Substitutions in a minibinder against hypoxanthine phosphoribosyltransferase

Target, hypoxanthine phosphoribosyltransferase: MTLRVLIQAADVSRRVEQLAAEIADDFTGTAPVVIGILNGAAPFMMELLRCLPEAMTHQVFYDFVDATSYRGTESTGAVELTRPLTLSVTGRHVLVVDGIVDTGRTLAAVLEYVNQLKPARVSTCTLLDKFARRQVEVPIDYRGFEIDDLFVVGYGMDLDGRFRGFRHIAVIDSPAA

Starting minibinder, 63 residues: GEKLTPETQIIPHKVSHPDPDDELNTVYLVAHFTWDEDGDTVSFRAHFYRAASIDAVRRRLAQ

The binder's third strand pairs, backbone to backbone, with the target strand running from Thr76 to Leu81. Its sheet also covers a target helix bearing Arg105, Ala108, Ala109, Glu112, Tyr113 and Gln116, while its first strand and the following loop meet the target between Phe131 and Glu137.

All structures and binding outcomes here are predictions, with no measurements behind them. Each mutant is made from, and compared with, the best design so far, called the reference.

Q: Binder Thr41, in a loop, rests on target Tyr113. In which direction does Thr41Trp push predicted binding?

A: Downward. The mutant has no reliable placement on the target, possibly because the indole is too bulky for this spot beside the helix.

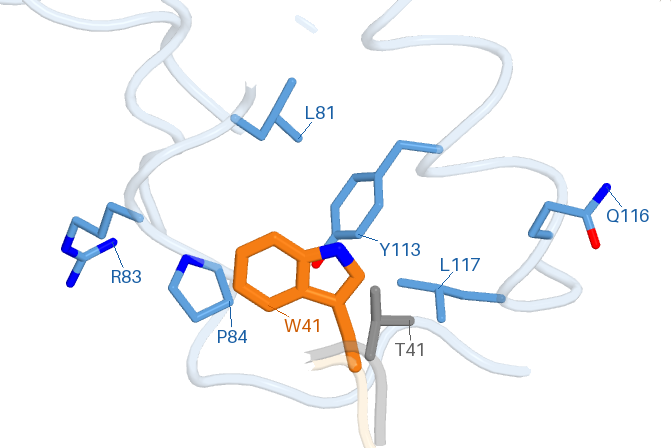
Thr41Trp near target Tyr113, Gln116 and Leu117, with the old side chain gray, the new one orange and target residues blue. Throughout, dashed lines are the polar contacts of just the one model drawn; the description keeps to bonds found in a majority of the models.

Q: Binder loop residue His17 touches target Phe131 and Arg134 and hydrogen-bonds to the Phe131 backbone. Would the His17Phe mutant be preferred over the reference?

A: No, the reference is predicted to bind far better. The mutant's position is uncertain. Phenylalanine keeps a ring but lacks histidine's nitrogens, so the missing hydrogen bond is a likely cause.

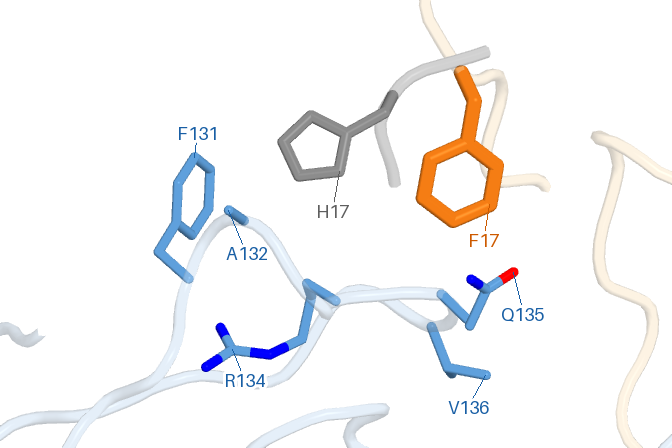
His17Phe, overlaid on the reference pose, near target Phe131 and Arg134.

Q: Binder His47, on the third strand, lies against target Ser75 and Ala78. Is the binder improved by His47Glu?

A: It appears so in the prediction, and this mutant becomes the reference. Glu47 only grazes target Ser75, Gly77 and Ala78, while binder Ala46 gains contact with target Ala109. The strand may seat more closely, but the glutamate's own contacts do not explain the gain.

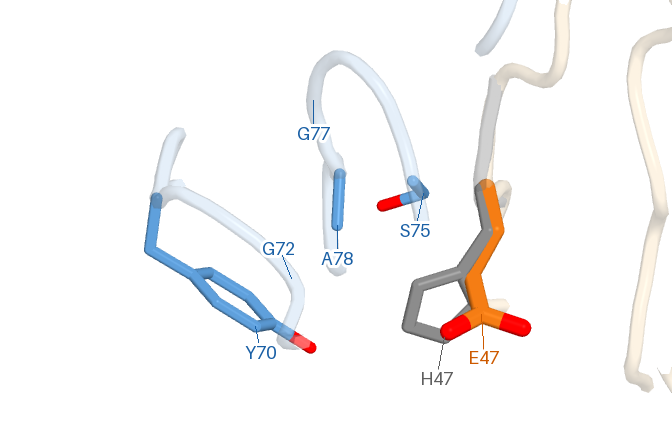
His47Glu beside target Ser75, Gly77 and Ala78.

Q: Binder His17 retains its contacts with target Phe131 and Arg134. Which way does His17Asp move predicted binding?

A: Downward. Asp17 makes no lasting contact with the target. It is shorter than histidine and normally cannot donate a side-chain hydrogen bond, so polarity alone seems insufficient.

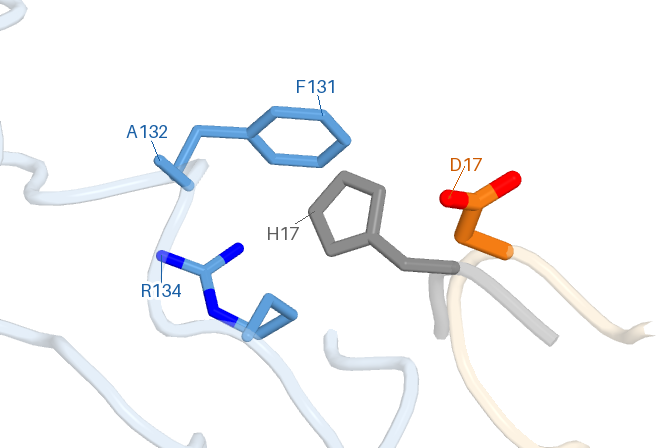
His17Asp near target Phe131, Ala132 and Arg134.

Q: Binder Arg45, on the third strand, leans on target Glu80. Would Arg45Gly be preferred over the reference for engaging the target?

A: No, computed binding is much worse, and no dependable complex emerges. Glycine removes a positive side chain next to an acidic one, and its flexibility may also loosen the pairing strand.

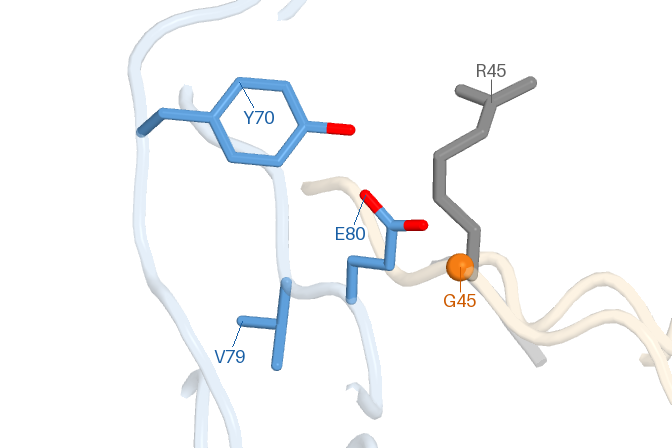
Arg45Gly, overlaid on the reference pose, near target Val79 and Glu80.

Q: Binder Tyr49, further along that strand, contacts target Glu74 and Ser75. Is the binder improved by Tyr49His?

A: It appears not; predicted binding is about the same, and the reference keeps tyrosine. His49 still touches Ser75 and hydrogen-bonds to the Glu74 backbone, perhaps offsetting the packing lost with the larger ring.

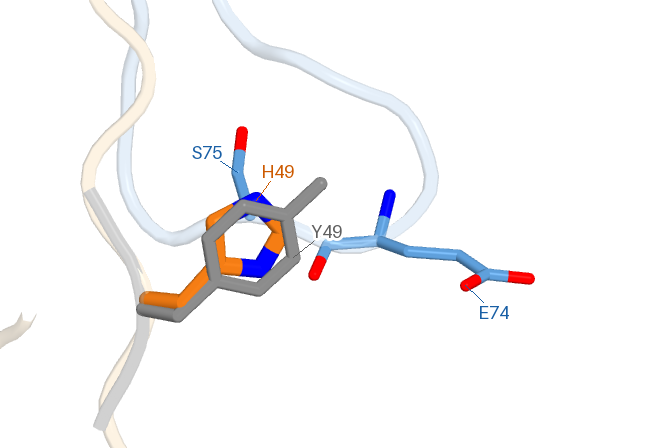
Tyr49His beside target Glu74 and Ser75.

Q: Binder Phe48, on the third strand, hydrogen-bonds through its backbone to target Thr76 and Gly77 and nestles against Arg105, Ala108 and Val136. In which direction does Phe48Glu push predicted binding?

A: Sharply downward. The mutant cannot be placed with confidence. The ring probably fills a largely nonpolar space between target helix and loop, where burying a carboxylate would be costly despite the nearby arginine.

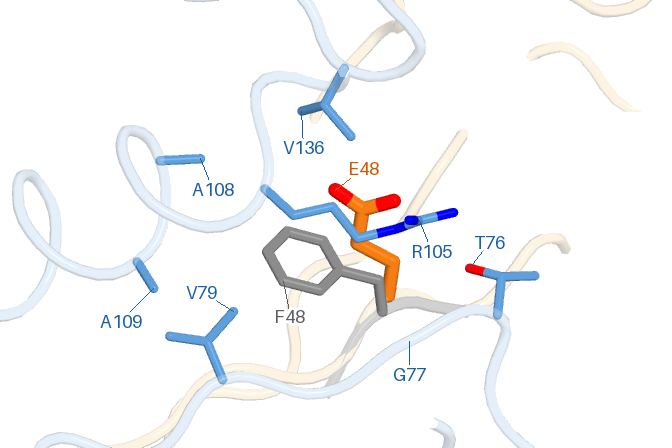
Phe48Glu, overlaid on the reference pose, among target Arg105, Ala108 and Val136.

Q: Binder Ala46, on the third strand, pairs with the backbone of target Val79 and touches Ala109. Would Ala46Gln be preferred over the reference?

A: No, the reference is expected to bind far better. The mutant's contacts remain unresolved. The space between target strand and helix seems to admit a methyl group and little more.

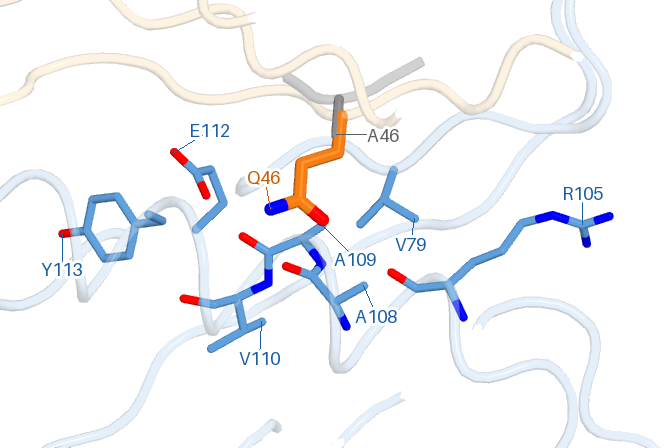
Ala46Gln, overlaid on the reference pose, near target Val79 and Ala109.

Q: Binder His17 reaches from its loop to target Phe131 and Arg134. Is the binder improved by His17Val?

A: It appears not; modelled binding worsens greatly, with no trustworthy bound arrangement. Valine is short and nonpolar, and probably replaces neither histidine's reach nor its hydrogen bond.

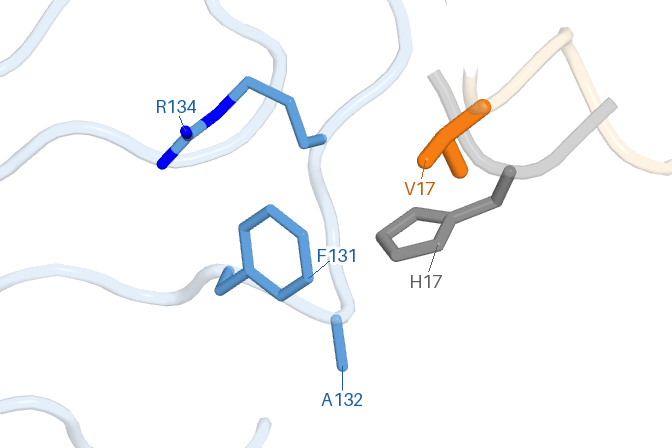
His17Val, overlaid on the reference pose, near target Phe131, Ala132 and Arg134.

Q: Binder Phe33, on the second strand, touches target Gln116. In which direction does Phe33Ile push predicted binding?

A: Upward, and Ile33 joins Glu47 in the reference. Isoleucine touches the same target residue, so the contacts leave the gain unexplained. Beta-branched residues generally suit strands, which may help here.

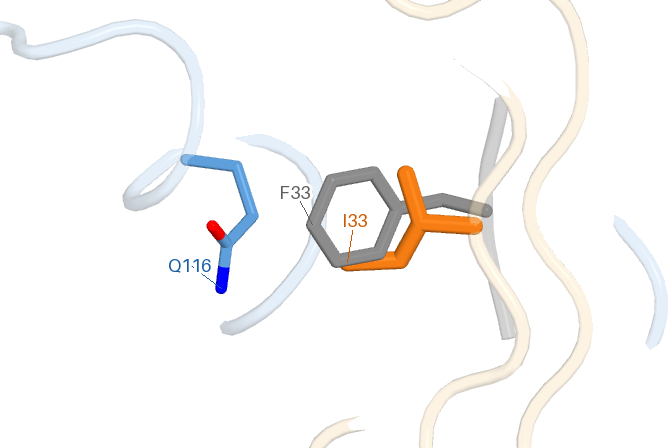
Phe33Ile beside target Gln116.

Q: Binder loop residue Ser16 sits against target Arg134 and Gln135, sharing a backbone hydrogen bond with the latter. Would Ser16Ala be preferred over the reference?

A: Yes, it is predicted to bind better, and the substitution is carried forward. Ala16 preserves the same contacts and backbone bond. The hydroxyl thus seems dispensable, and removing it may lower the cost of shedding water at the interface.

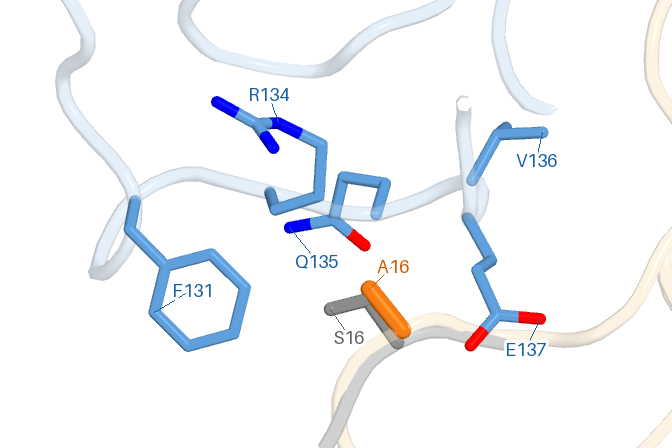
Ser16Ala beside target Arg134 and Gln135.

Q: Binder Ala46 still adjoins target Val79 and Ala109. Is the binder improved by Ala46Arg?

A: It appears not; predicted binding falls steeply, and the mutant lacks a well-defined position. As with glutamine, crowding is the likely problem, and the charge near target Arg105 may add to it.

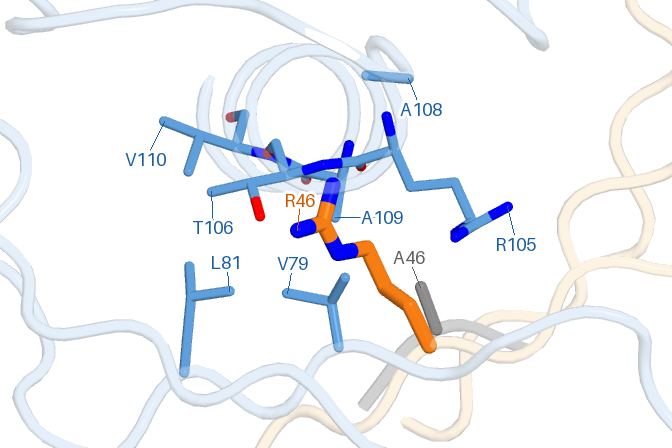
Ala46Arg, overlaid on the reference pose, near target Val79, Arg105 and Ala109.

Q: Binder His17, now next to Ala16, still contacts target Phe131 and Arg134. Which way does His17Ile move predicted binding?

A: Far downward, with the complex left uncertain. Like phenylalanine and valine, isoleucine has no side-chain hydrogen-bonding group, which suggests that hydrophobic surface cannot stand in for the bond to the target backbone.

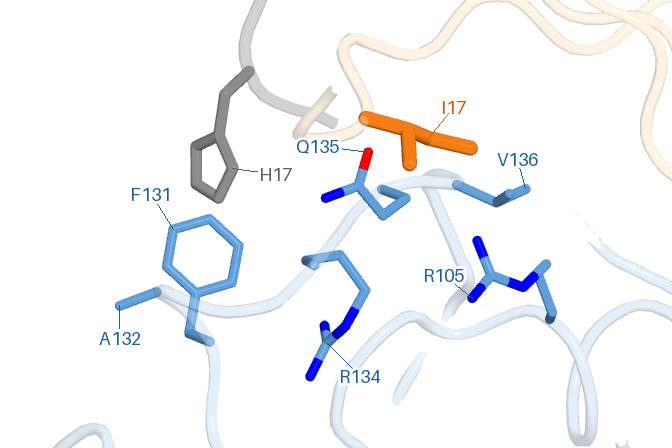
His17Ile, overlaid on the reference pose, near target Phe131, Arg134 and Val136.

Q: Binder Ala46 meets target Val79 and Ala109 as before. With Ile33 and Ala16 now in the binder, would Ala46Gln be preferred over the reference?

A: No, the reference again binds far better in the prediction, and the mutant finds no convincing fit. The substitutions elsewhere apparently make no extra room here.

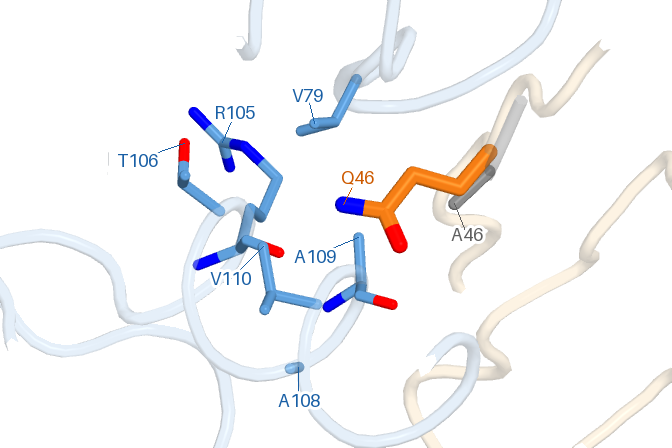
Ala46Gln, overlaid on the reference pose, near target Val79, Thr106 and Ala109.

Q: Binder loop residue Thr41 touches target Tyr113. Is the binder improved by Thr41Ile?

A: It appears so; predicted binding strengthens, and the reference takes on Ile41. It keeps target Tyr113 and also reaches Gln116 and Leu117. A medium-sized hydrophobic side chain plausibly covers this patch better than threonine, without tryptophan's bulk.

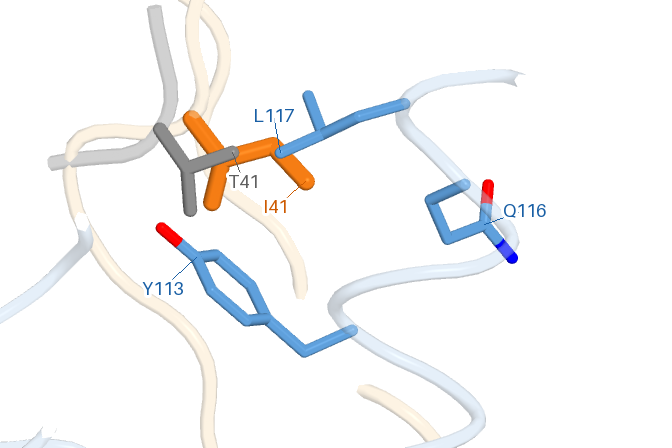
Thr41Ile beside target Tyr113, Gln116 and Leu117.

Q: Binder Phe44, on the third strand, pairs with the backbone of target Leu81 and presses against Leu81, Ala109, Glu112 and Tyr113. In which direction does Phe44Ser push predicted binding?

A: Steeply downward, with no reliable binding geometry. Serine could still make the backbone bond, so the loss probably comes from removing the ring that bridges the target's strand and helix.

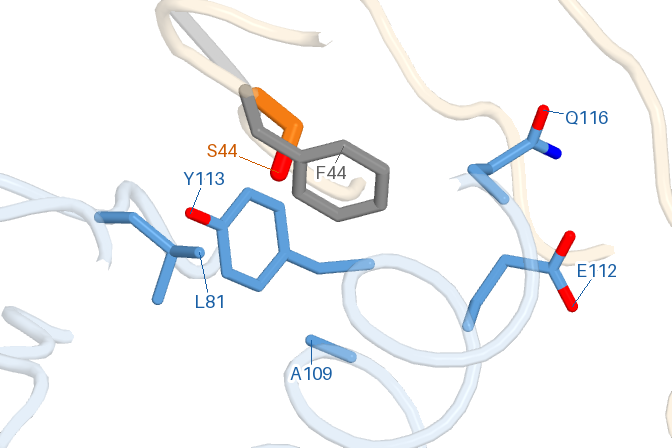
Phe44Ser, overlaid on the reference pose, among target Leu81, Ala109, Glu112 and Tyr113.

Q: Binder Arg45 lies alongside target Glu80. Would Arg45Tyr be preferred over the reference?

A: No, the reference is computed to bind much better, and how the mutant sits is unclear. Tyrosine is large and suits strands, yet fares poorly as glycine does, suggesting that arginine's charge or flexible reach matters.

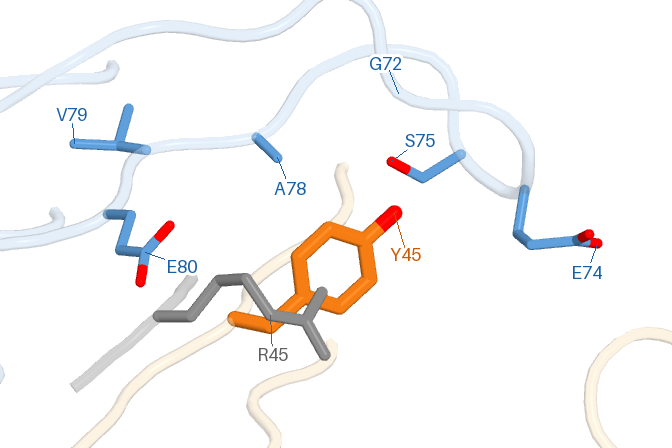
Arg45Tyr, overlaid on the reference pose, near target Ala78, Val79 and Glu80.

Q: Binder Leu29, on the second strand, meets the target helix at Ala108 and Glu112. Is the binder improved by Leu29Phe?

A: It appears not; predicted binding is far worse, and no new contacts can be assigned with confidence. Both residues are hydrophobic, so shape is the likely issue: the wider, rigid ring may hold the sheet off the helix.

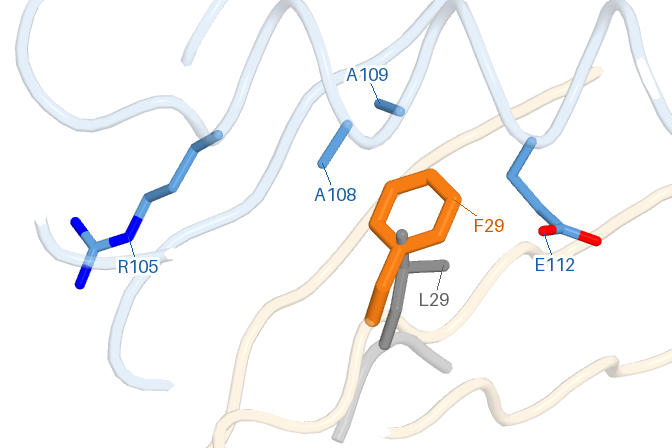
Leu29Phe, overlaid on the reference pose, near target Ala108 and Glu112.

The best design carries Ser16Ala, Phe33Ile, Thr41Ile and His47Glu. It is predicted to bind far better than the start, with a confidently modelled interface.

Its sequence: GEKLTPETQIIPHKVAHPDPDDELNTVYLVAHITWDEDGDIVSFRAEFYRAASIDAVRRRLAQ

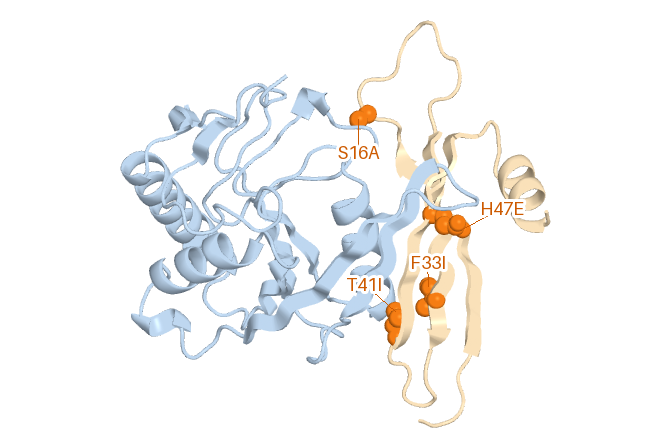
The whole final complex, with the target pale blue, the binder pale orange and side chains that differ from the start as orange spheres.

The predictions favor a binder that pairs its third strand with the target's strand and sets Phe44, Ala46 and Phe48 against the adjacent helix, a very small side chain between two aromatic rings. They also favor keeping binder Arg45 beside target Glu80, Leu29 against target Ala108 and Glu112, and His17 hydrogen-bonded to the backbone of target Phe131.

Around this core, the predictions prefer isoleucine at binder positions 33 and 41, alanine at 16 and glutamate at 47, while 49 accepts tyrosine or histidine. They argue against long side chains at 46, phenylalanine at 29, tryptophan at 41, trading the rings at 44 and 48 for polar groups, and giving up Arg45 or His17.